A site made largely of β-strands poses a chemical problem: a binder must cover exposed hydrophobic side chains while accommodating the charges and backbone polar groups around them. Our target, the type III secretion negative regulator GrlR from Alphaproteobacteria, presents such a site to a 94-residue helical minibinder. Every structure and outcome here is a computational prediction, with nothing measured at the bench.

Target sequence: MTIRNGLYHITVEMLDGVKGGNQGVMVVRDGTLRGGDSFFYAYGTYTCANGKWKGEVTNQEHSPTFGARPIWERKVVTIGFTGTYTDEGAETDGISLAGKQSIRFKSKLRLLVPD

Starting binder: MSEDVEELLEELEEKAKEVAKFEEENEDDEEFYEIFDNFKELVAELVEEMRKQGYSFEEIREILREIRRKAKKESIFFAAFVKTLIDNLEDFAD

Folding the sequences together gives this model.
Amino acid sequence: MTIRNGLYHITVEMLDGVKGGNQGVMVVRDGTLRGGDSFFYAYGTYTCANGKWKGEVTNQEHSPTFGARPIWERKVVTIGFTGTYTDEGAETDGISLAGKQSIRFKSKLRLLVPD
Amino acid sequence: MSEDVEELLEELEEKAKEVAKFEEENEDDEEFYEIFDNFKELVAELVEEMRKQGYSFEEIREILREIRRKAKKESIFFAAFVKTLIDNLEDFAD
């Protein structure tokens, strides 16, 4: 069983002590990821098998954050992740370099429009 | 390439293999994140040492690309971390 191709809602929580998270959308299709939110776009790849998946997502600014996300502002950040999926969605645990510290992420994906 | 740099490269390869076991078996384990932080510190030490020895940023990127290629076989987290470092090397080194 592979993760279903489609358009997903995604929520992302950063475990850096700052409250609040981002919401956006992500297209999952045939080993590729494409998505974004109000400030960032994301692209990457994944592999999956037996309800588990892993991959890399690169995140870049498409609109100014004006200091709302100073760690990520003007940076090209690649986030490695692992996680699980079902017929209805997925979860990830990820980590990335931010400046000289690592930031842990959790995300949840919910299938909106299947291919 | 100096003996100090070669020694750091060997340590990085061993850490990547160590993490690969956790990446396959563990999902959100504090021991995994400690190993990842140790890998990050070793890579930072490597970059600092190469800068002290006069390597250019592009020469450092070439070494980091090789580290990423080898790491990608073992750990997606290490590979992604190294890619971020490559893409932001001048900022990281400041």

Binder helix 4 lies across the strands, with helices 2 and 3 adding contacts. Mutations always refer to the binder, and target residues are labelled as such. Each variant is compared with the parent sequence, the best design so far.

## I76S/F92L

I76, on helix 4, packs against target G55 and E56, and F92 against target L97 and K100. Swapping in I76S/F92L is predicted to weaken binding. S76 reaches only target G55, and L92 has no steady partner. Lost hydrophobic coverage at either site could be responsible.

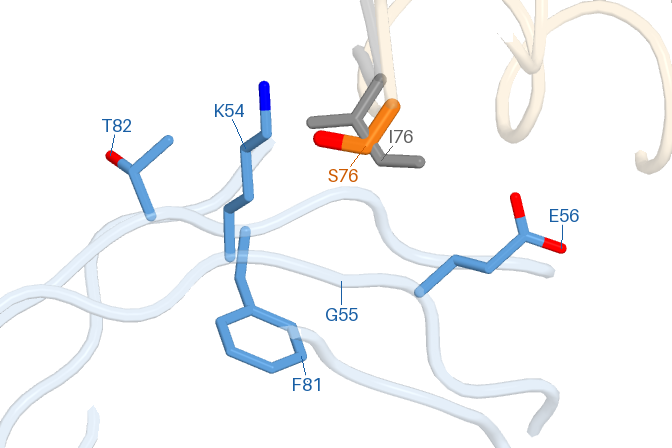
I76S near target G55 and E56, with the old side chain gray, the new one orange and target residues blue. Only one of the repeated predictions is pictured each time, with dashes for its possible hydrogen bonds; the text follows the consensus of the predictions, so the two can differ.

## I76A/K83R

I76 changes again, along with K83, which rests on target T78. Modelled in complex, this variant seems a weaker binder. R83 gains a salt bridge to target E56, but A76 only grazes the surface, and binder A80 loses its backbone hydrogen bond to target E56. Alanine may be too small here.

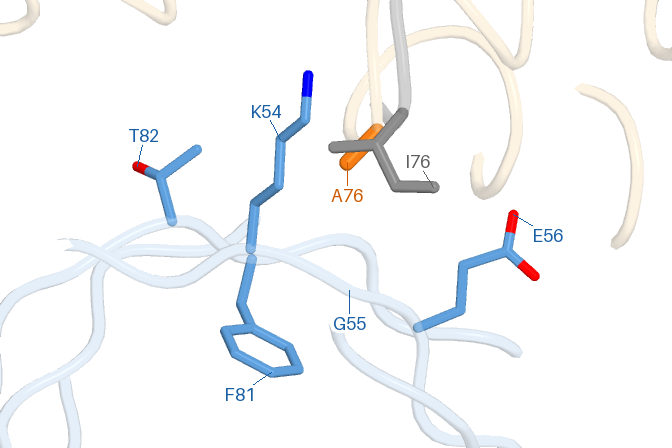
I76A with target K54, G55 and E56.

## N38E/I76V

N38, on helix 2, has no steady target contact, while I76 covers target G55 and E56. The variant shows better predicted binding and becomes the parent sequence. E38 also stays clear of the target. V76 packs on target K54 and G55, binder K72 pairs with target E56, and binder E23 meets target T82. Valine may seat the helix better, although N38E could contribute indirectly.

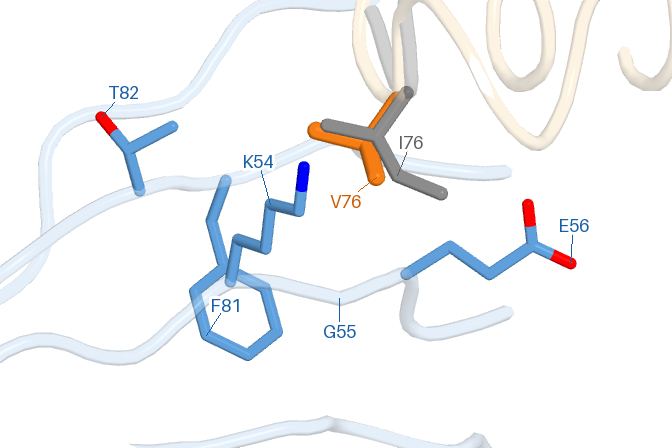
I76V beside target K54, G55 and E56.

## I63V/T84N

I63, on helix 3, makes no steady target contact. T84 hydrogen-bonds to the backbone of target T78 and packs on target L97. The pair is computed to be strongly unfavorable. N84 adds a hydrogen bond to the target L97 backbone, but the salt bridge from binder K72 disappears. Threonine's compact, partly nonpolar shape may fit better, or V63 may disturb the binder's own packing.

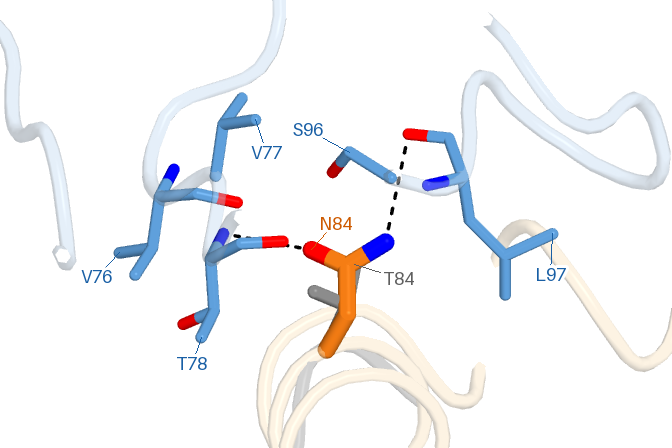
T84N with target V77, T78 and L97.

## K40R/F92L

K40, on helix 2, hydrogen-bonds to the backbone of target K100, and F92 touches target L97. Predicted affinity decreases. R40 keeps the hydrogen bond and L92 packs on target R74 and L97, but binder D91 loses its salt bridge to target K75. Both variants containing F92L fare worse, suggesting, without isolating, a preference for phenylalanine.

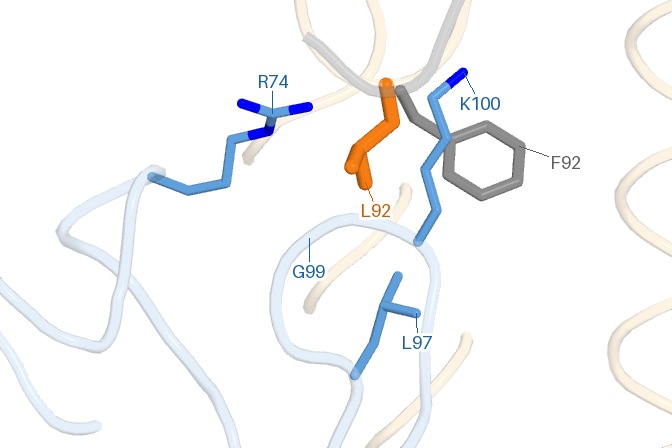
F92L among target R74, L97 and K100.

## K83Y/D94N

K83 lies on target T78, and the terminal D94 makes a backbone hydrogen bond with target K100. Judged against the parent sequence, the modelled hold is far looser. Y83 still touches target T78, while N94 loses its contact. Removing a negative charge near a lysine may hurt, but the contacts hardly explain so large a drop.

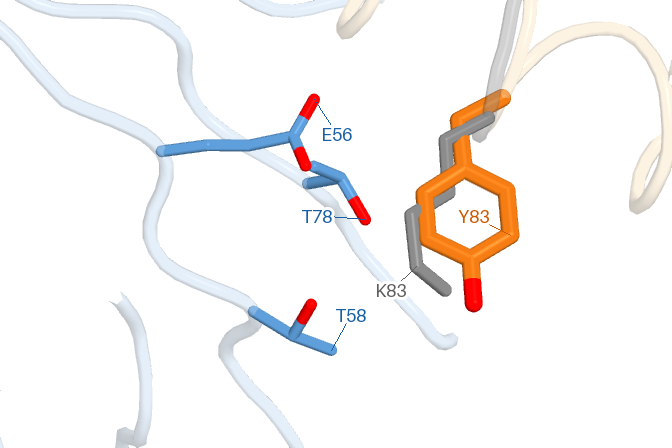
K83Y near target E56, T58 and T78.

## K40S/N88Y

K40 and N88 hydrogen-bond to the backbones of target K100 and V76, respectively. These substitutions are expected to leave a weaker binder. S40 scarcely reaches the target. Y88 keeps its hydrogen bond and adds contacts with target R74 and K75, but binder D87 leaves target V76, and binder D91 switches from target K75 to R74. The bulky ring may displace useful neighbors.

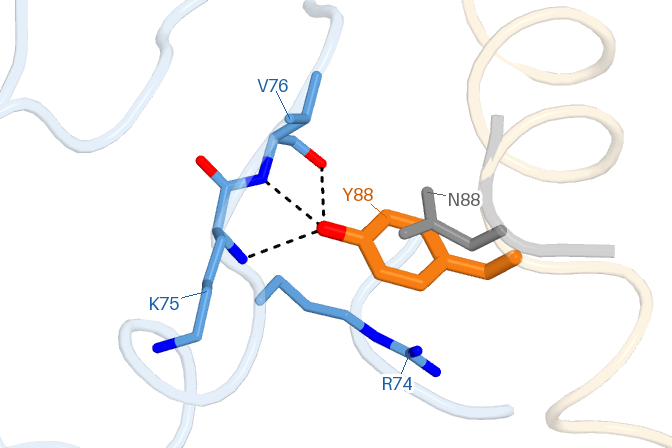
N88Y beside target R74, K75 and V76.

## R68K/K72R

R68 and K72, on helix 3, both form salt bridges with target E56. The modelled variant appears to bind more weakly. R72 keeps its bridge and hydrogen-bonds to target T45, but K68 barely reaches target E56. Arginine's reach and broad guanidinium group may matter at 68, beyond its charge.

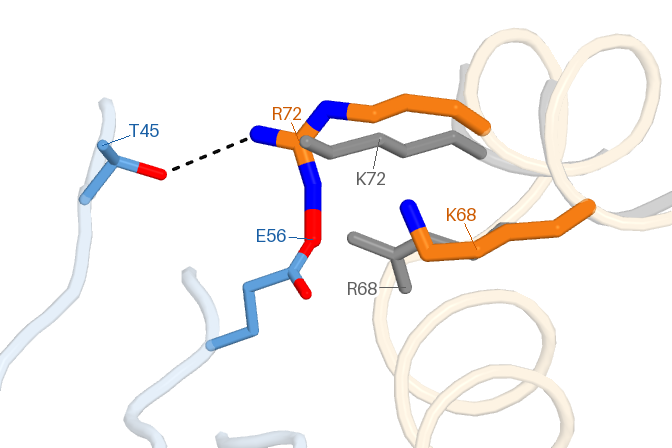
R68K and K72R with target T45 and E56.

## R68K/D87V

R68 pairs with target E56, and D87 packs on target V76. Predicted binding is poorer. V87 keeps that packing, but both binder K68 and K72 lack a bridge to target E56. This again suggests that lysine substitutes poorly at 68, though D87V may share the cost.

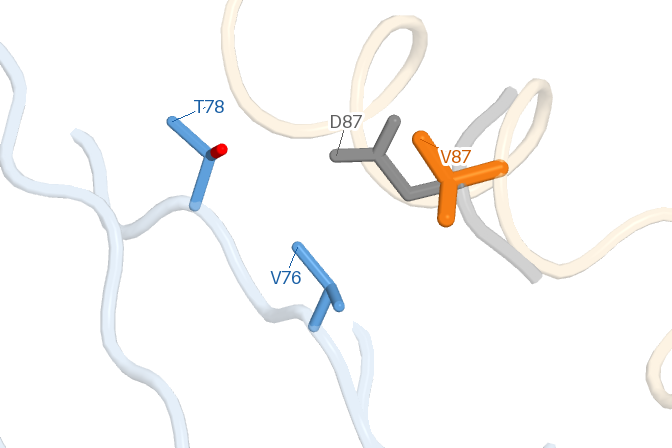
D87V near target V76 and T78.

## F81Q/D87N

F81 covers target I95, S96, L97 and S102, while D87 touches target V76. The combination is predicted to be strongly unfavorable. No reliable pose emerges, so new contacts cannot be read. Putting a polar amide in place of a ring on this hydrophobic patch is the likelier cause.

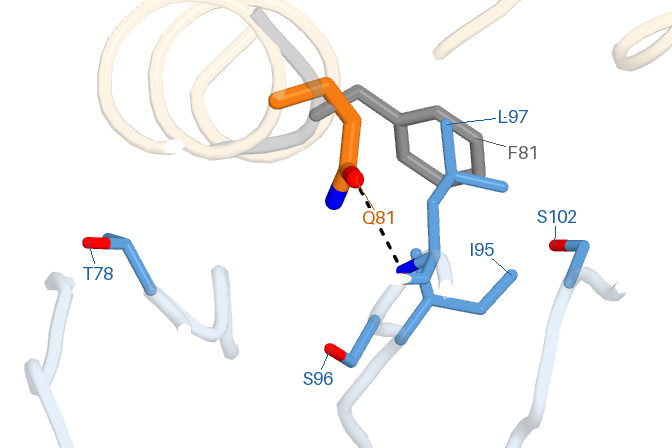
F81Q with target I95, S96, L97 and S102.

## V76H/D87L

Binder V76 sits on target K54 and G55, and D87 on target V76. Computed affinity falls sharply. H76 also touches target E56, which loses its bridge to binder K72, while L87 retains its packing. Histidine may crowd that ion pair. Alternatively, losing aspartate near the target's basic loop may hurt, since every variant replacing D87 fares worse.

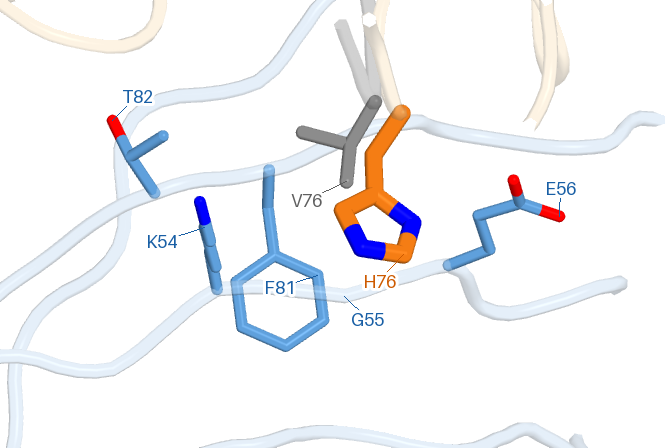
V76H beside target K54, G55 and E56.

## F36R/A80L

F36, on helix 2, packs on target I95, and A80 on target T78 and I79. The predicted hold is far looser, and the complex cannot be placed with confidence. Leucine probably lacks room where alanine approaches the strand, and arginine brings charge to a hydrophobic contact. Either could suffice.

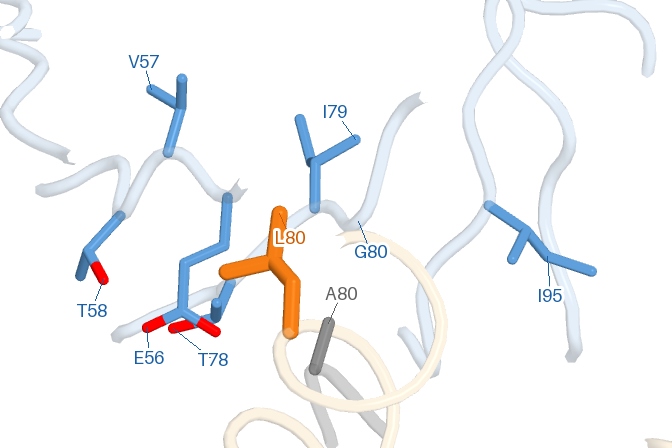
A80L, laid onto the parent sequence's pose, near target T78, I79 and G80.

## F81W/L85M

F81 spans target I95, S96, L97 and S102, whereas L85 only brushes target L97. Introducing both mutations is expected to weaken binding. W81 retains only target L97, and M85 has no steady contact. The larger ring apparently fits this patch less well.

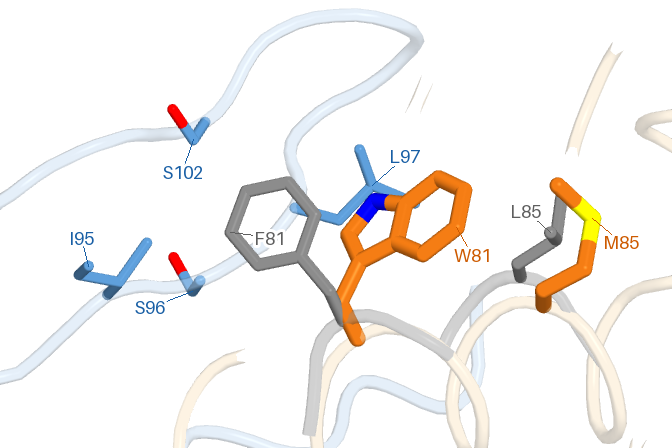
F81W and L85M with target I95, L97 and S102.

## F36L/K72L

F36 contacts target I95, and K72 pairs with target E56. In the modelled complex, the variant seems a weaker binder. L36 preserves its contact, but L72 cannot form a salt bridge, which plausibly accounts for the decline.

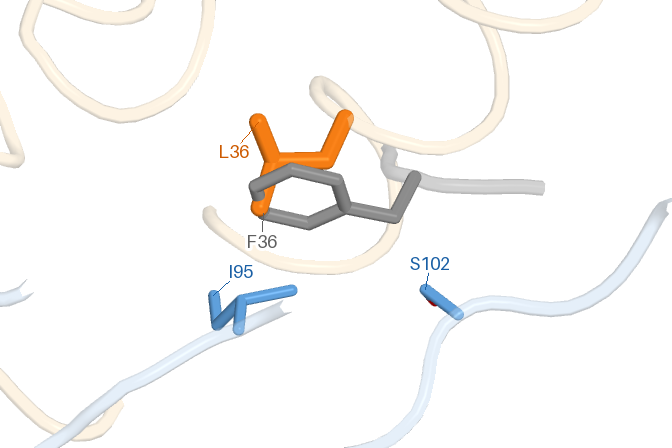
F36L near target I95 and S102.

## K40V/K83Q

K40 hydrogen-bonds to the target K100 backbone, and K83 rests on target T78. The variant shows better predicted binding and becomes the parent sequence. V40 and binder F92 now pack on target K100, while Q83 stays on target T78. Removing lysines may ease repulsion from a site rich in basic residues, with valine supplying packing that serine does not. Neither mutation is tested alone.

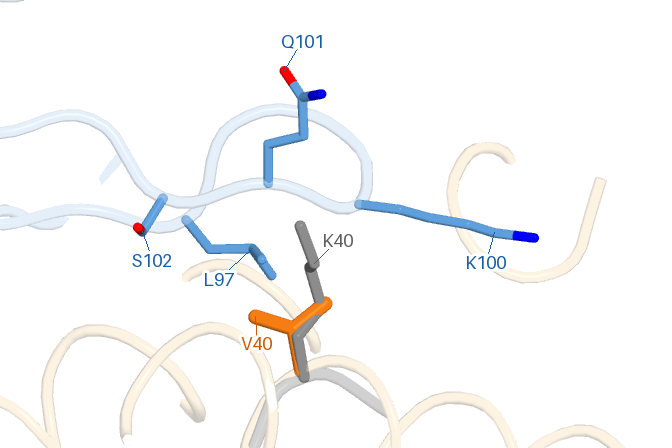
K40V with target L97, K100 and Q101.

## Y33E/A44S

On helix 2, Y33 packs against target R104, and A44 has no steady contact. The pair is computed to be favorable and is carried forward. E33 and S44 only graze target S102 and K100, respectively, while binder F36 shifts from target I95 to L97 and Q101. Helix 2 may settle differently, or added negative charge may help, but the contacts offer no clear explanation.

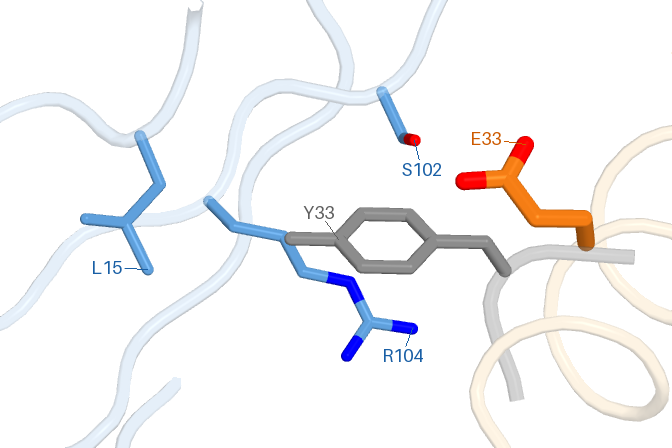
Y33E near target L15, S102 and R104.

## E66K/A79G

E66, on helix 3, has no steady target contact, and A79 just brushes target E56. Predicted affinity decreases, although the contacts are unchanged. Glycine may destabilize helix 4, or the charge reversal may be unwelcome near a basic site.

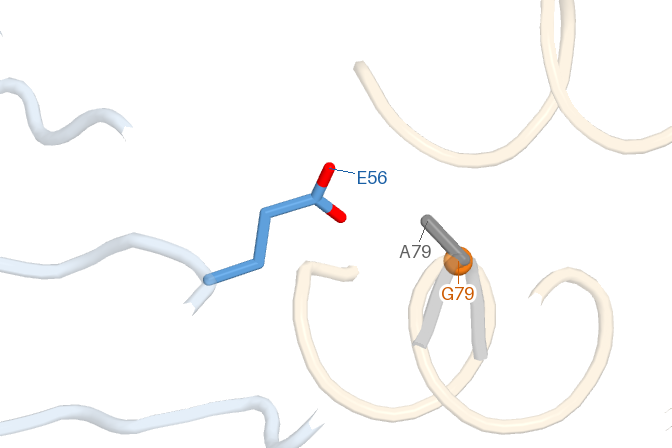
A79G beside target E56.

## D29I/L85V

D29, on helix 2, forms a salt bridge with target R104, and L85 lightly touches target L97. Against the parent sequence, the modelled hold is looser. I29 replaces the ion pair with packing, and V85 still only grazes target L97, which loses contact with binder F81. Both the missing charge and the reduced packing could contribute.

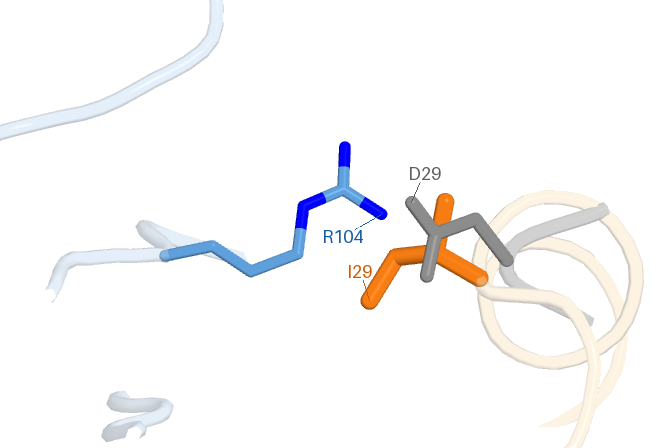
D29I with target R104.

## What the predictions favor

The best design carries Y33E/N38E/K40V/A44S/I76V/K83Q. It has a confidently modelled interface and is predicted to bind far better than the starting binder.

Final sequence: MSEDVEELLEELEEKAKEVAKFEEENEDDEEFEEIFDEFVELVSELVEEMRKQGYSFEEIREILREIRRKAKKESVFFAAFVQTLIDNLEDFAD

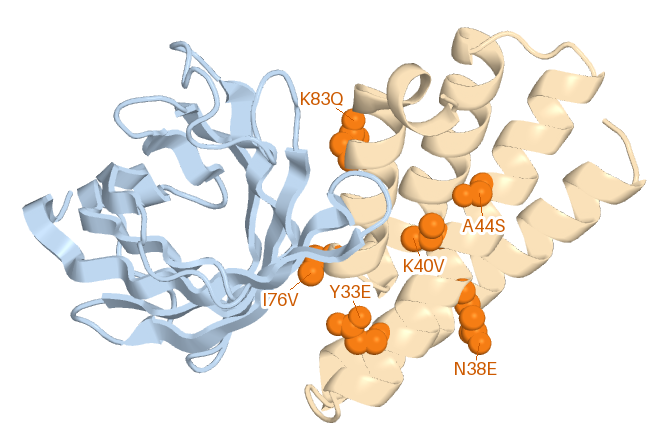
The final complex, with the target pale blue, the binder pale orange and side chains that differ from the start as orange spheres.

Because mutations come in pairs, individual preferences remain inferences. The predictions favor phenylalanines at binder positions 36, 77 and 81 over the patch around target I95 and L97, although F77 is never varied. Compact side chains suit the close approaches: binder V76 over target G55, A80 against target T78 and I79, and T84 bonding to the target backbone. Binder V40 and F92 cover target K100, and neutral Q83 lies on target T78.

Around this center, the predictions favor complementary charges: binder R68 and K72 for target E56, D29 for target R104, and D91 for target K75, with D87 and N88 kept beside target V76. They argue against bulk at binder positions 76, 80 and 88, a polar or oversized residue at 81, and trading established salt bridges for extra packing.